The target was a putative gamma-glutamylcyclotransferase from Sphingomonadaceae, possibly a single domain of it: MTRALPLFVYGTLHPRAGTQMGDWLAARLVRSEQATIPGRLYGIDGGSGWFPALLPASGDEIVRGTSCTLRLEAGDLALLDRYEGAEYRREAAAVQIASRGEVCAQVYLWRAPLPPGAPLIPGGDFLDWLRTGRRKAFSAL

The starting design was an 82-residue minibinder: MVSLKDLLEQMEKMKEKVEEAKKNGVELSLETRKIIRRTLVNFDIFLENNPDEDIFDPDNKEFKEVMKYINKFKKIDFEIEQ

Co-folded model of the target and the binder:
Amino acid sequence: MTRALPLFVYGTLHPRAGTQMGDWLAARLVRSEQATIPGRLYGIDGGSGWFPALLPASGDEIVRGTSCTLRLEAGDLALLDRYEGAEYRREAAAVQIASRGEVCAQVYLWRAPLPPGAPLIPGGDFLDWLRTGRRKAFSAL
Amino acid sequence: MVSLKDLLEQMEKMKEKVEEAKKNGVELSLETRKIIRRTLVNFDIFLENNPDEDIFDPDNKEFKEVMKYINKFKKIDFEIEQ
């Protein structure tokens, strides 16, 4: 029996990313909805491209992303955790979806030290930040 | 579709980065560590998508080479997690 689980994504981990992991997510995708979460977003320079760090924030700052409801089997969450790595922790959090209000979703929060000088992403929209600054996304495969 | 050739090319690039870091006595960069981890996950996904035993033929040169890298990278990933 698979379990439907919302995962809030806000960076390159996305069912439409065009990567093998993106295709893996898309094969399991039940529903995707635009969403927001309270927090601050920083850019991490991976050398060949950027990836985002989401941190909790006090105040009114929000991060824009996608709530992806996934049908997951045993071991799938562990595979996702390995993909994101030890710098992130997956935690339950409240996200806002315009048509449905507040829902509980899993989210990867940055829990390692933030690299010195990591830029704040104003407006909390990683993909827009890449586009407007002509920055490349971090990519492995 | 990620192929064994795609995986092997990525692994060869990462092997070079690992060897250079060792030669220079420095720790692996965040980029290299992240790519190594993601390559291991992508290999697991590749196996999931290709259950056919033909790719596991002991005479498959690409698979033998990939497995040598996988074993090396698993050791590196374990040490990073320490």
């Amino acid at each position: 029996m698979t379990r439907a689980l919302p995962l809030f994504v806000y960076g390159t981990l996305h069912p439409r990313a065009g990567t093998q992991m993106g295709d893996w997510l898309a094969a399991r995708l039940v529903r995707s909805e635009q969403a927001t979460i309270p927090g601050r977003l920083y850019g991490i320079d991976g050398g060949s491209g950027w990836f985002p760090a989401l941190l909790p924030a006090s105040g009114d700052e929000i991060v824009r992303g996608t709530s992806c409801t996934l049908r997951l089997e045993a071991g799938d969450l562990a595979l996702l955790d390995r993909y994101e790595g030890a710098e992130y922790r997956r935690e339950a959090a409240a996200v806002q979806i315009a048509s449905r209000g507040e829902v509980c979703a899993q989210v990867y929060l940055w829990r390692a030290p933030l690299p010195p000088g990591a830029p704040l992403i104003p407006g909390g929209d990683f993909l827009d930040w890449l586009r407007t600054g002509r920055r490349k996304a971090f990519s492995a495969l | 579709m990620v192929s064994l050739k795609d995986l092997l090319e990525q692994m060869e690039k990462m092997k070079e980065k690992v060897e250079e870091a060792k030669k220079n006595g420095v720790e692996l960069s965040l980029e290299t560590r992240k790519i190594i981890r993601r390559t291991l996950v992508n290999f697991d996904i590749f196996l999931e998508n290709n259950p056919d035993e033909d790719i596991f033929d002991p005479d498959n040169k690409e698979f033998k080479e990939v497995m040598k890298y996988i074993n090396k990278f698993k050791k590196i990933d374990f040490e990073i997690e320490q």

The binder's second helix lay along the site, running from the target's Gly46–Ser48 loop and Phe51, past Phe138 and Tyr83, to a hydrophobic patch of Met21, Trp24 and Leu79. The target's Arg82 and Glu87 offered charged partners along the way. All structures and binding effects described here were computed rather than measured.

Round 1 tested Lys34Trp in the binder's second helix, where the lysine rested against the target's Phe51 and Phe138 and hydrogen-bonded to the Glu84 backbone. Predicted affinity stayed about the same, and the mutation was not kept. Tryptophan also reached the target's Glu87, Tyr88 and Trp110, but losing the hydrogen bond may have offset that packing.

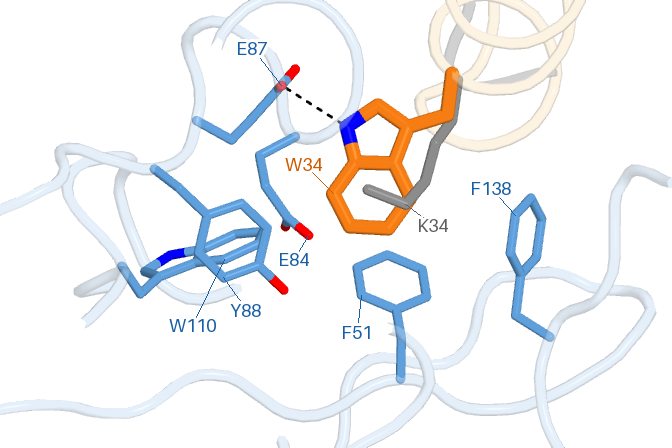
Lys34Trp beside the target's Phe51, Trp110 and Phe138, with the old side chain gray, the new one orange and target residues blue. Throughout, dashed lines are the polar contacts of just the one model drawn; the discussion ignores those that don't recur across predictions.

Round 2 paired Leu30Thr with Ile45Gln. The leucine touched the target's Phe51, and the isoleucine its Gln20, Met21, Trp24 and Leu79. When both mutations were introduced, predicted binding declined. No reliable pose emerged; making two hydrophobic contacts more polar was a plausible cause.

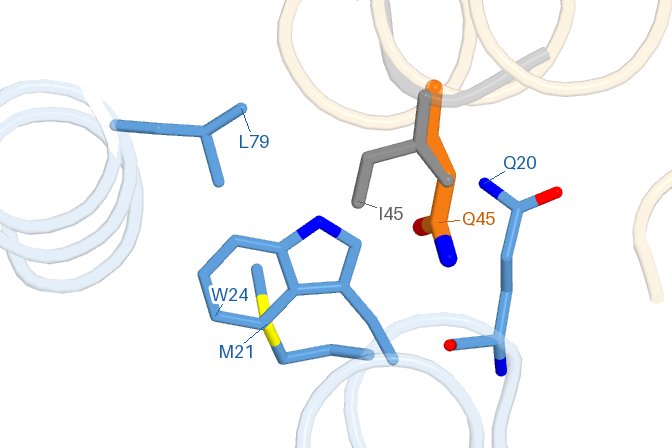
Ile45Gln, overlaid on the earlier pose, with the target's Met21, Trp24 and Leu79.

Round 3 combined Arg37His, Ile45Pro and Phe46Leu. The arginine formed a salt bridge with the target's Glu87, the isoleucine covered the hydrophobic patch, and the phenylalanine grazed the target's Gln20. The computed change in binding was a decrease, and the binder's placement was uncertain. Proline may have distorted the helix, although its effect was not isolated.

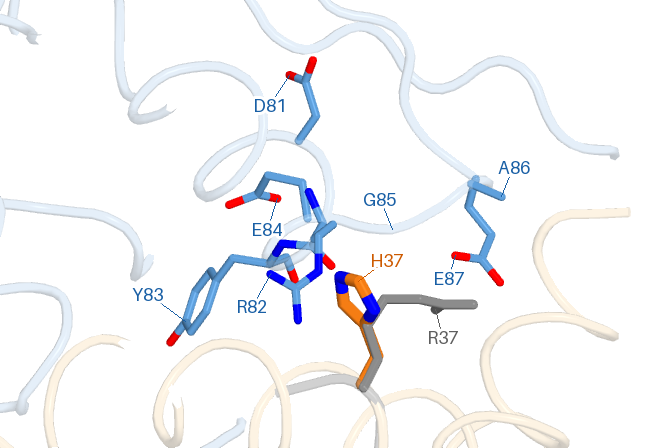
Arg37His, overlaid on the earlier pose, with the target's Arg82, Gly85 and Glu87.

Round 4 made Leu30Asn, Glu31Leu and Asn42Tyr. On the target, the leucine met Phe51, the glutamate hydrogen-bonded to Ser48, and the asparagine to Gln20. The predicted effect on binding was unfavorable, so the starting design remained the running best. Without a dependable pose, lost packing, lost hydrogen bonds and crowding by tyrosine were all possible explanations.

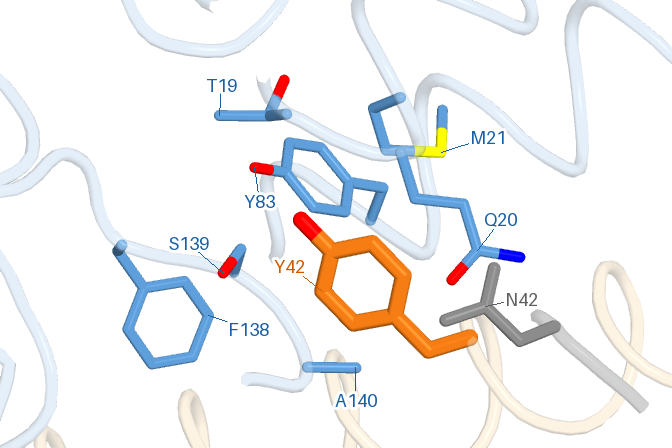
Asn42Tyr near the target's Gln20, Met21 and Tyr83.

Round 5 tested Leu7Phe in the first helix, where the leucine only brushed the target's Leu141. Predicted affinity went up, and the variant became the running best. The larger ring settled against Leu141, probably filling space that leucine left open. Elsewhere, the binder's Arg38 gained a salt bridge to the target's Glu84, while some contacts with the target's Gln20 lapsed.

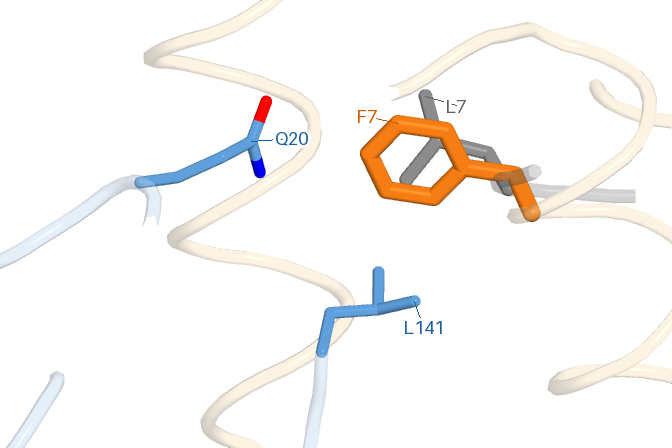
Leu7Phe with the target's Gln20 and Leu141.

Round 6 tried Glu31Asp. The glutamate touched the target's Gly46 and Phe138 and hydrogen-bonded to Ser48. With this mutation in the running best, modelled binding held steady, and it was not adopted. Aspartate made the same contacts, suggesting that a shorter acid served equally well.

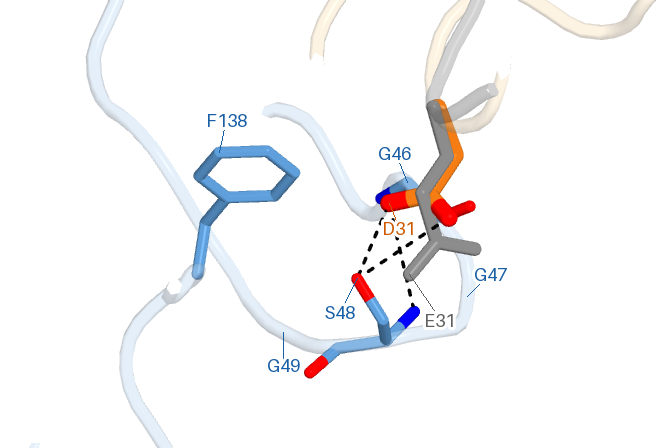
Glu31Asp with the target's Gly46, Ser48 and Phe138.

Round 7 brought Gln10Val, Glu31His and Val41Lys. On the target, the glutamine touched Leu141, the glutamate held Ser48, and the valine sat among Leu79, Arg82 and Tyr83. Computed binding showed a large decrease, with no trustworthy pose. One possible contributor was a lysine placed against hydrophobic side chains and a like-charged arginine.

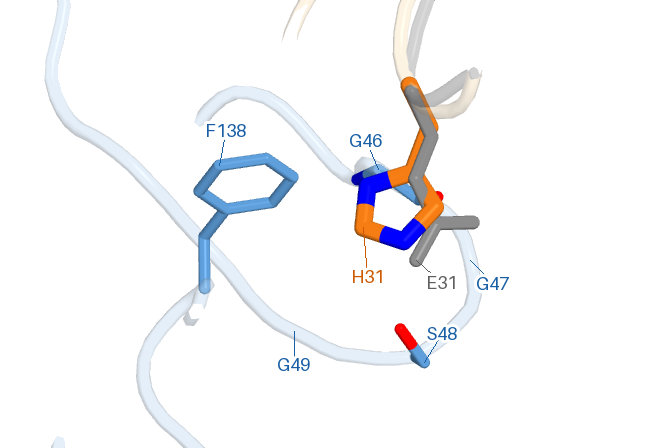
Glu31His, overlaid on the earlier pose, with the target's Gly46, Ser48 and Phe138.

Round 8 combined Val2Met, Glu31Asn and Ile45Val. The original residues met the target's Gln20, Ser48 loop and hydrophobic patch, respectively. The predicted effect on binding was strongly unfavorable. The complex could not be modelled reliably, but removing the acid and shrinking the isoleucine may have loosened both ends of the second helix.

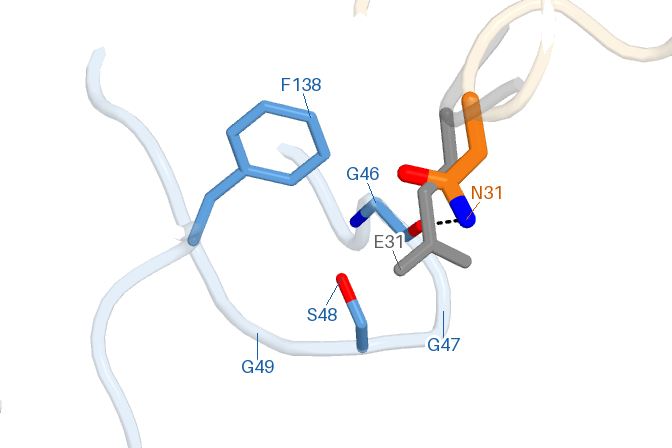
Glu31Asn beside the target's Gly46–Gly49 loop and Phe138.

Round 9 tested Leu40Lys, at a leucine that just reached the target's Arg82. Predicted affinity was essentially unchanged, and the running best stood. The lysine found no stable partner, suggesting a peripheral position, although the binder's Ile45 lost contact with the target's Leu79.

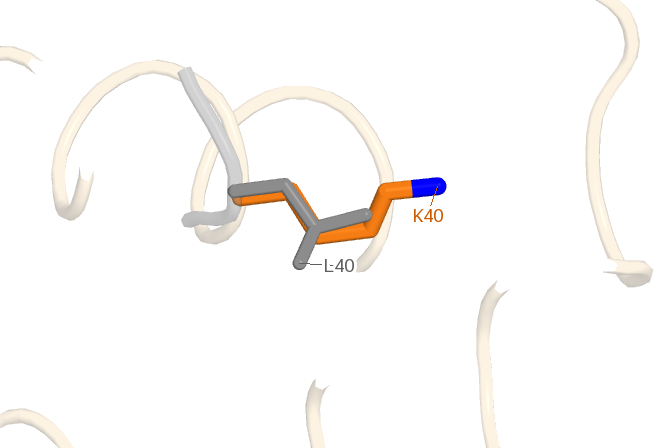
Leu40Lys, with no target residue near enough to draw.

Round 10 paired Lys34Gln with Phe78Glu. The lysine now touched only the target's Phe51 and Phe138, and the third-helix phenylalanine had no lasting target contact. When the pair entered the running best, predicted binding improved, and both were kept. Glutamine preserved the aromatic contacts and restored the hydrogen bond to the target's Glu84 backbone. That bond may have helped, though an indirect contribution from the binder's Glu78, still off the interface, could not be excluded.

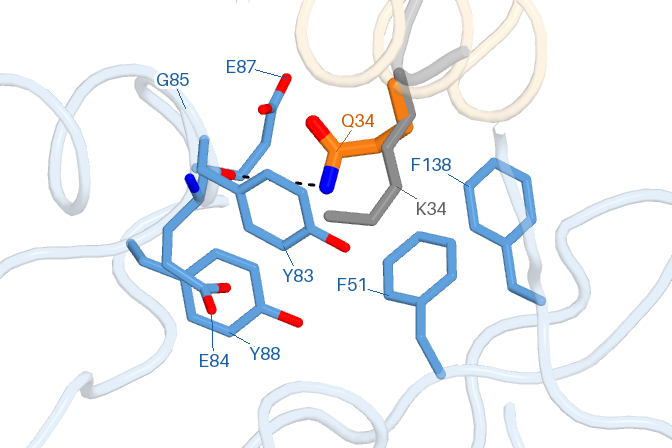
Lys34Gln with the target's Phe51, Glu84 and Phe138.

Round 11 made Ile35Leu and Arg37Met. The isoleucine leaned on the target's Phe138, while the arginine touched its Gly85 and bridged to Glu87. The computed change in binding was a decrease. Leucine added contact with the target's Ala140, but methionine merely skimmed Arg82. Losing the link to Glu87 was the likelier cost, even though the binder's Gln34 picked up a hydrogen bond to it.

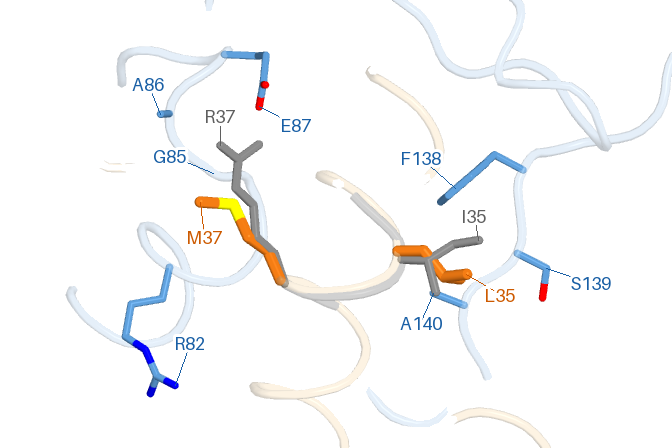
Arg37Met and Ile35Leu with the target's Arg82, Glu87, Phe138 and Ala140.

Round 12 introduced Asn42Leu and Asn71Asp. The binder's Asn42 touched the target's Gln20 and Leu141 and hydrogen-bonded to the Ala140 and Leu141 backbone; its third-helix Asn71 had no consistent target partner. The predicted effect on binding was favorable, and both were carried forward. Leucine nestled among the target's Gln20, Met21, Tyr83 and Leu141, with a backbone hydrogen bond to Gln20, while the aspartate stayed off the interface. These largely nonpolar surroundings probably suited leucine, though neither mutation was tested alone.

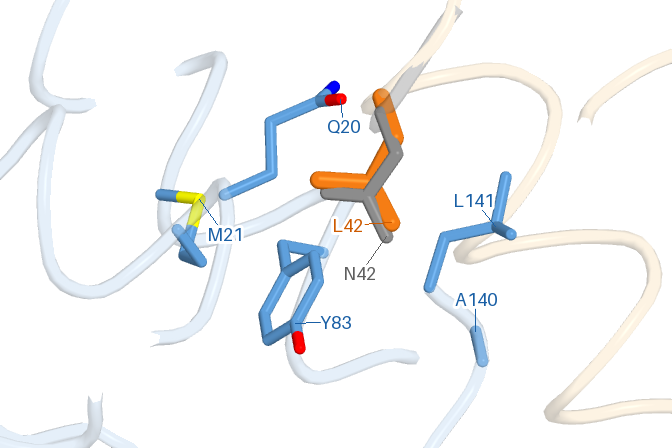
Asn42Leu with the target's Gln20, Met21, Tyr83 and Leu141.

Round 13 tested Glu31Asn by itself. The glutamate still touched the target's Gly46 and Phe138 and hydrogen-bonded to Ser48. Predicted affinity went down. Asparagine engaged only Gly46, through packing and a bond to its backbone. Since the similarly sized aspartate had been tolerated earlier, the carboxylate seemed to matter more than length.

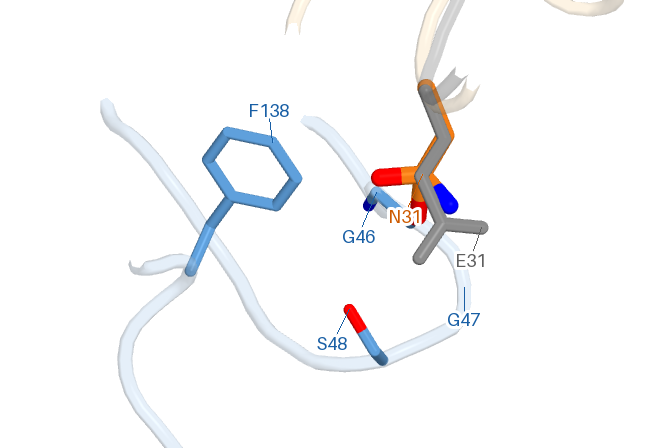
Glu31Asn with the target's Gly46, Ser48 and Phe138.

Round 14 paired Leu42Arg with Glu81Lys. The leucine sat among the target's Gln20, Met21, Tyr83 and Leu141, and the third-helix glutamate grazed its Ala86. With both in the running best, modelled binding declined sharply. Arginine retained only Gln20 and Met21, and lysine made no lasting contact. Putting a charge into the leucine's nonpolar niche was probably the main penalty.

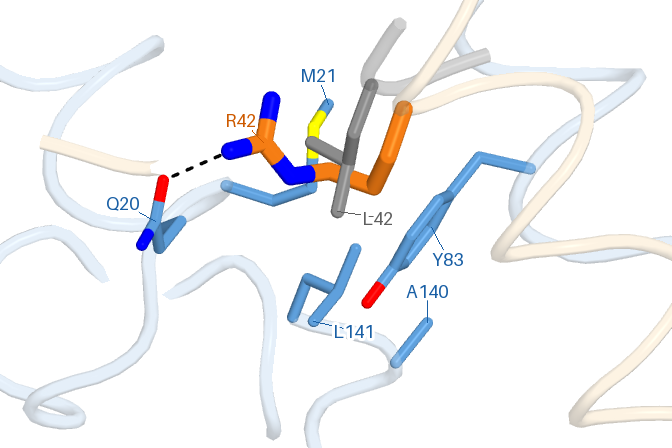
Leu42Arg with the target's Gln20, Met21, Tyr83 and Leu141.

Round 15 tried Arg37Tyr. The arginine lay against the target's Arg82 and Gly85 and formed a salt bridge with Glu87. Computed binding increased, giving a new running best. Tyrosine spread across the target's Gly85, Ala86 and Glu87 and hydrogen-bonded to the glutamate. Positive charge was apparently dispensable when a flat ring covered the loop and kept a polar link, which methionine had not done.

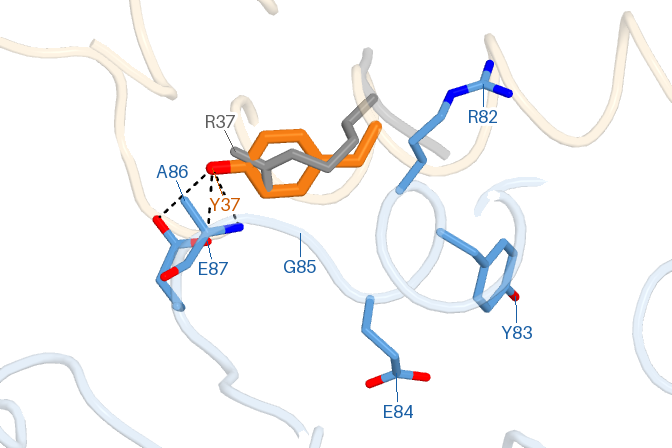
Arg37Tyr with the target's Gly85, Ala86 and Glu87.

Round 16 combined Ile35Val, Leu40Asp and Asp44Glu. The isoleucine touched the target's Phe138, while the leucine brushed its Arg82 and the aspartate formed a salt bridge there. The predicted effect on binding was unfavorable. Valine still met Phe138, and both new acids paired with Arg82, so the contacts did not explain the loss.

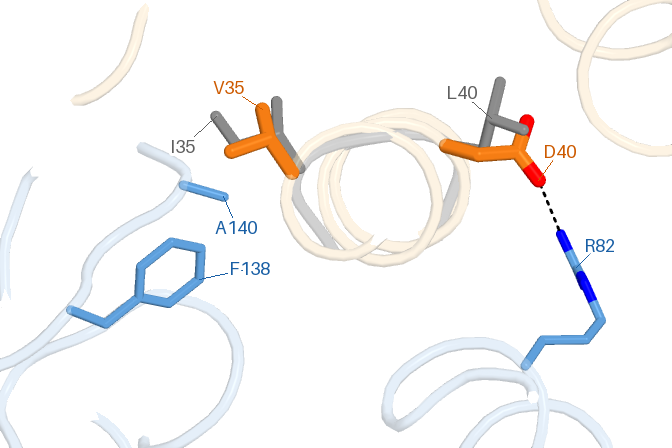
Ile35Val and Leu40Asp with the target's Arg82, Phe138 and Ala140.

Round 17 made Glu19Asp, Arg38Lys and Glu48Gln. The arginine touched the target's Tyr83 and Phe138, hydrogen-bonded to the Tyr83 backbone and bridged to Glu84. The binder's Glu19 had no stable target contact, and its Glu48 skimmed the target's Arg28. Predicted affinity went up, and all three were kept. Lysine retained the Tyr83 and Phe138 interactions but traded the salt bridge for contact with the target's Ala140. The aspartate remained off the interface and the glutamine only grazed the target's Leu79, leaving the source of the gain unclear.

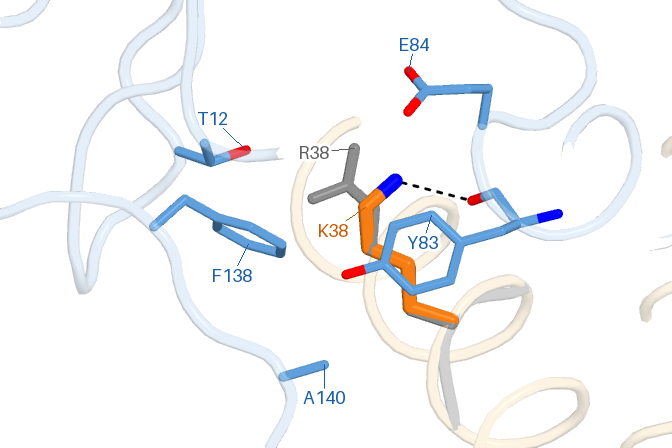
Arg38Lys with the target's Tyr83, Glu84, Phe138 and Ala140.

That variant was the best overall, with far better predicted binding than the start. It carried Leu7Phe, Glu19Asp, Lys34Gln, Arg37Tyr, Arg38Lys, Asn42Leu, Glu48Gln, Asn71Asp and Phe78Glu: MVSLKDFLEQMEKMKEKVDEAKKNGVELSLETRQIIYKTLVLFDIFLQNNPDEDIFDPDNKEFKEVMKYIDKFKKIDEEIEQ

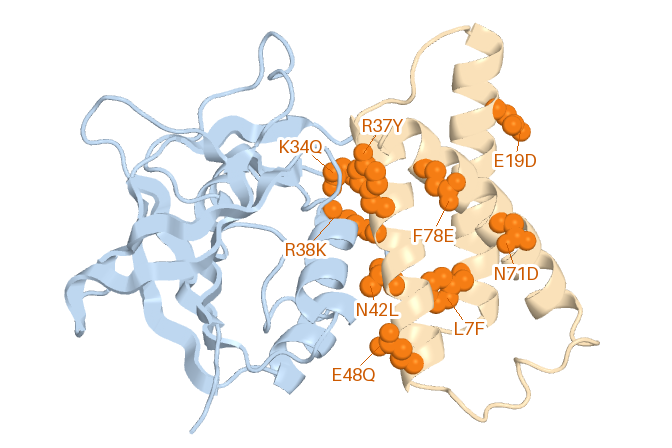
The final complex, with the target pale blue, the binder pale orange and side chains that differ from the start as orange spheres.

Against this target, the predictions favored a second helix that was hydrophobic where it crossed the target's Met21, Trp24, Leu79 and Tyr83, using the binder's Val41, Leu42 and Ile45. Its Ile35 covered the target's Phe138, and its Asp44 paired with the target's Arg82. The binder's Gln34 and Lys38 combined packing with hydrogen bonds to the target backbone. The gains traceable to single mutations were both aromatic: Phe7 against the target's Leu141, and Tyr37 over its Gly85–Glu87 loop. Binder position 31 favored an acid, although its bonds to the target's Ser48 were absent from the final model.

The predictions argued against neutralizing that acid and, less certainly because the mutations came in groups, against positive charges at binder positions 41 and 42, polar residues at 30, polar, smaller or helix-breaking residues at 45, and a side chain at 37 unable to bond with the target's Glu87. Extra contacts alone, whether from tryptophan at 34 or another salt bridge to the target's Arg82, did not ensure better predicted binding.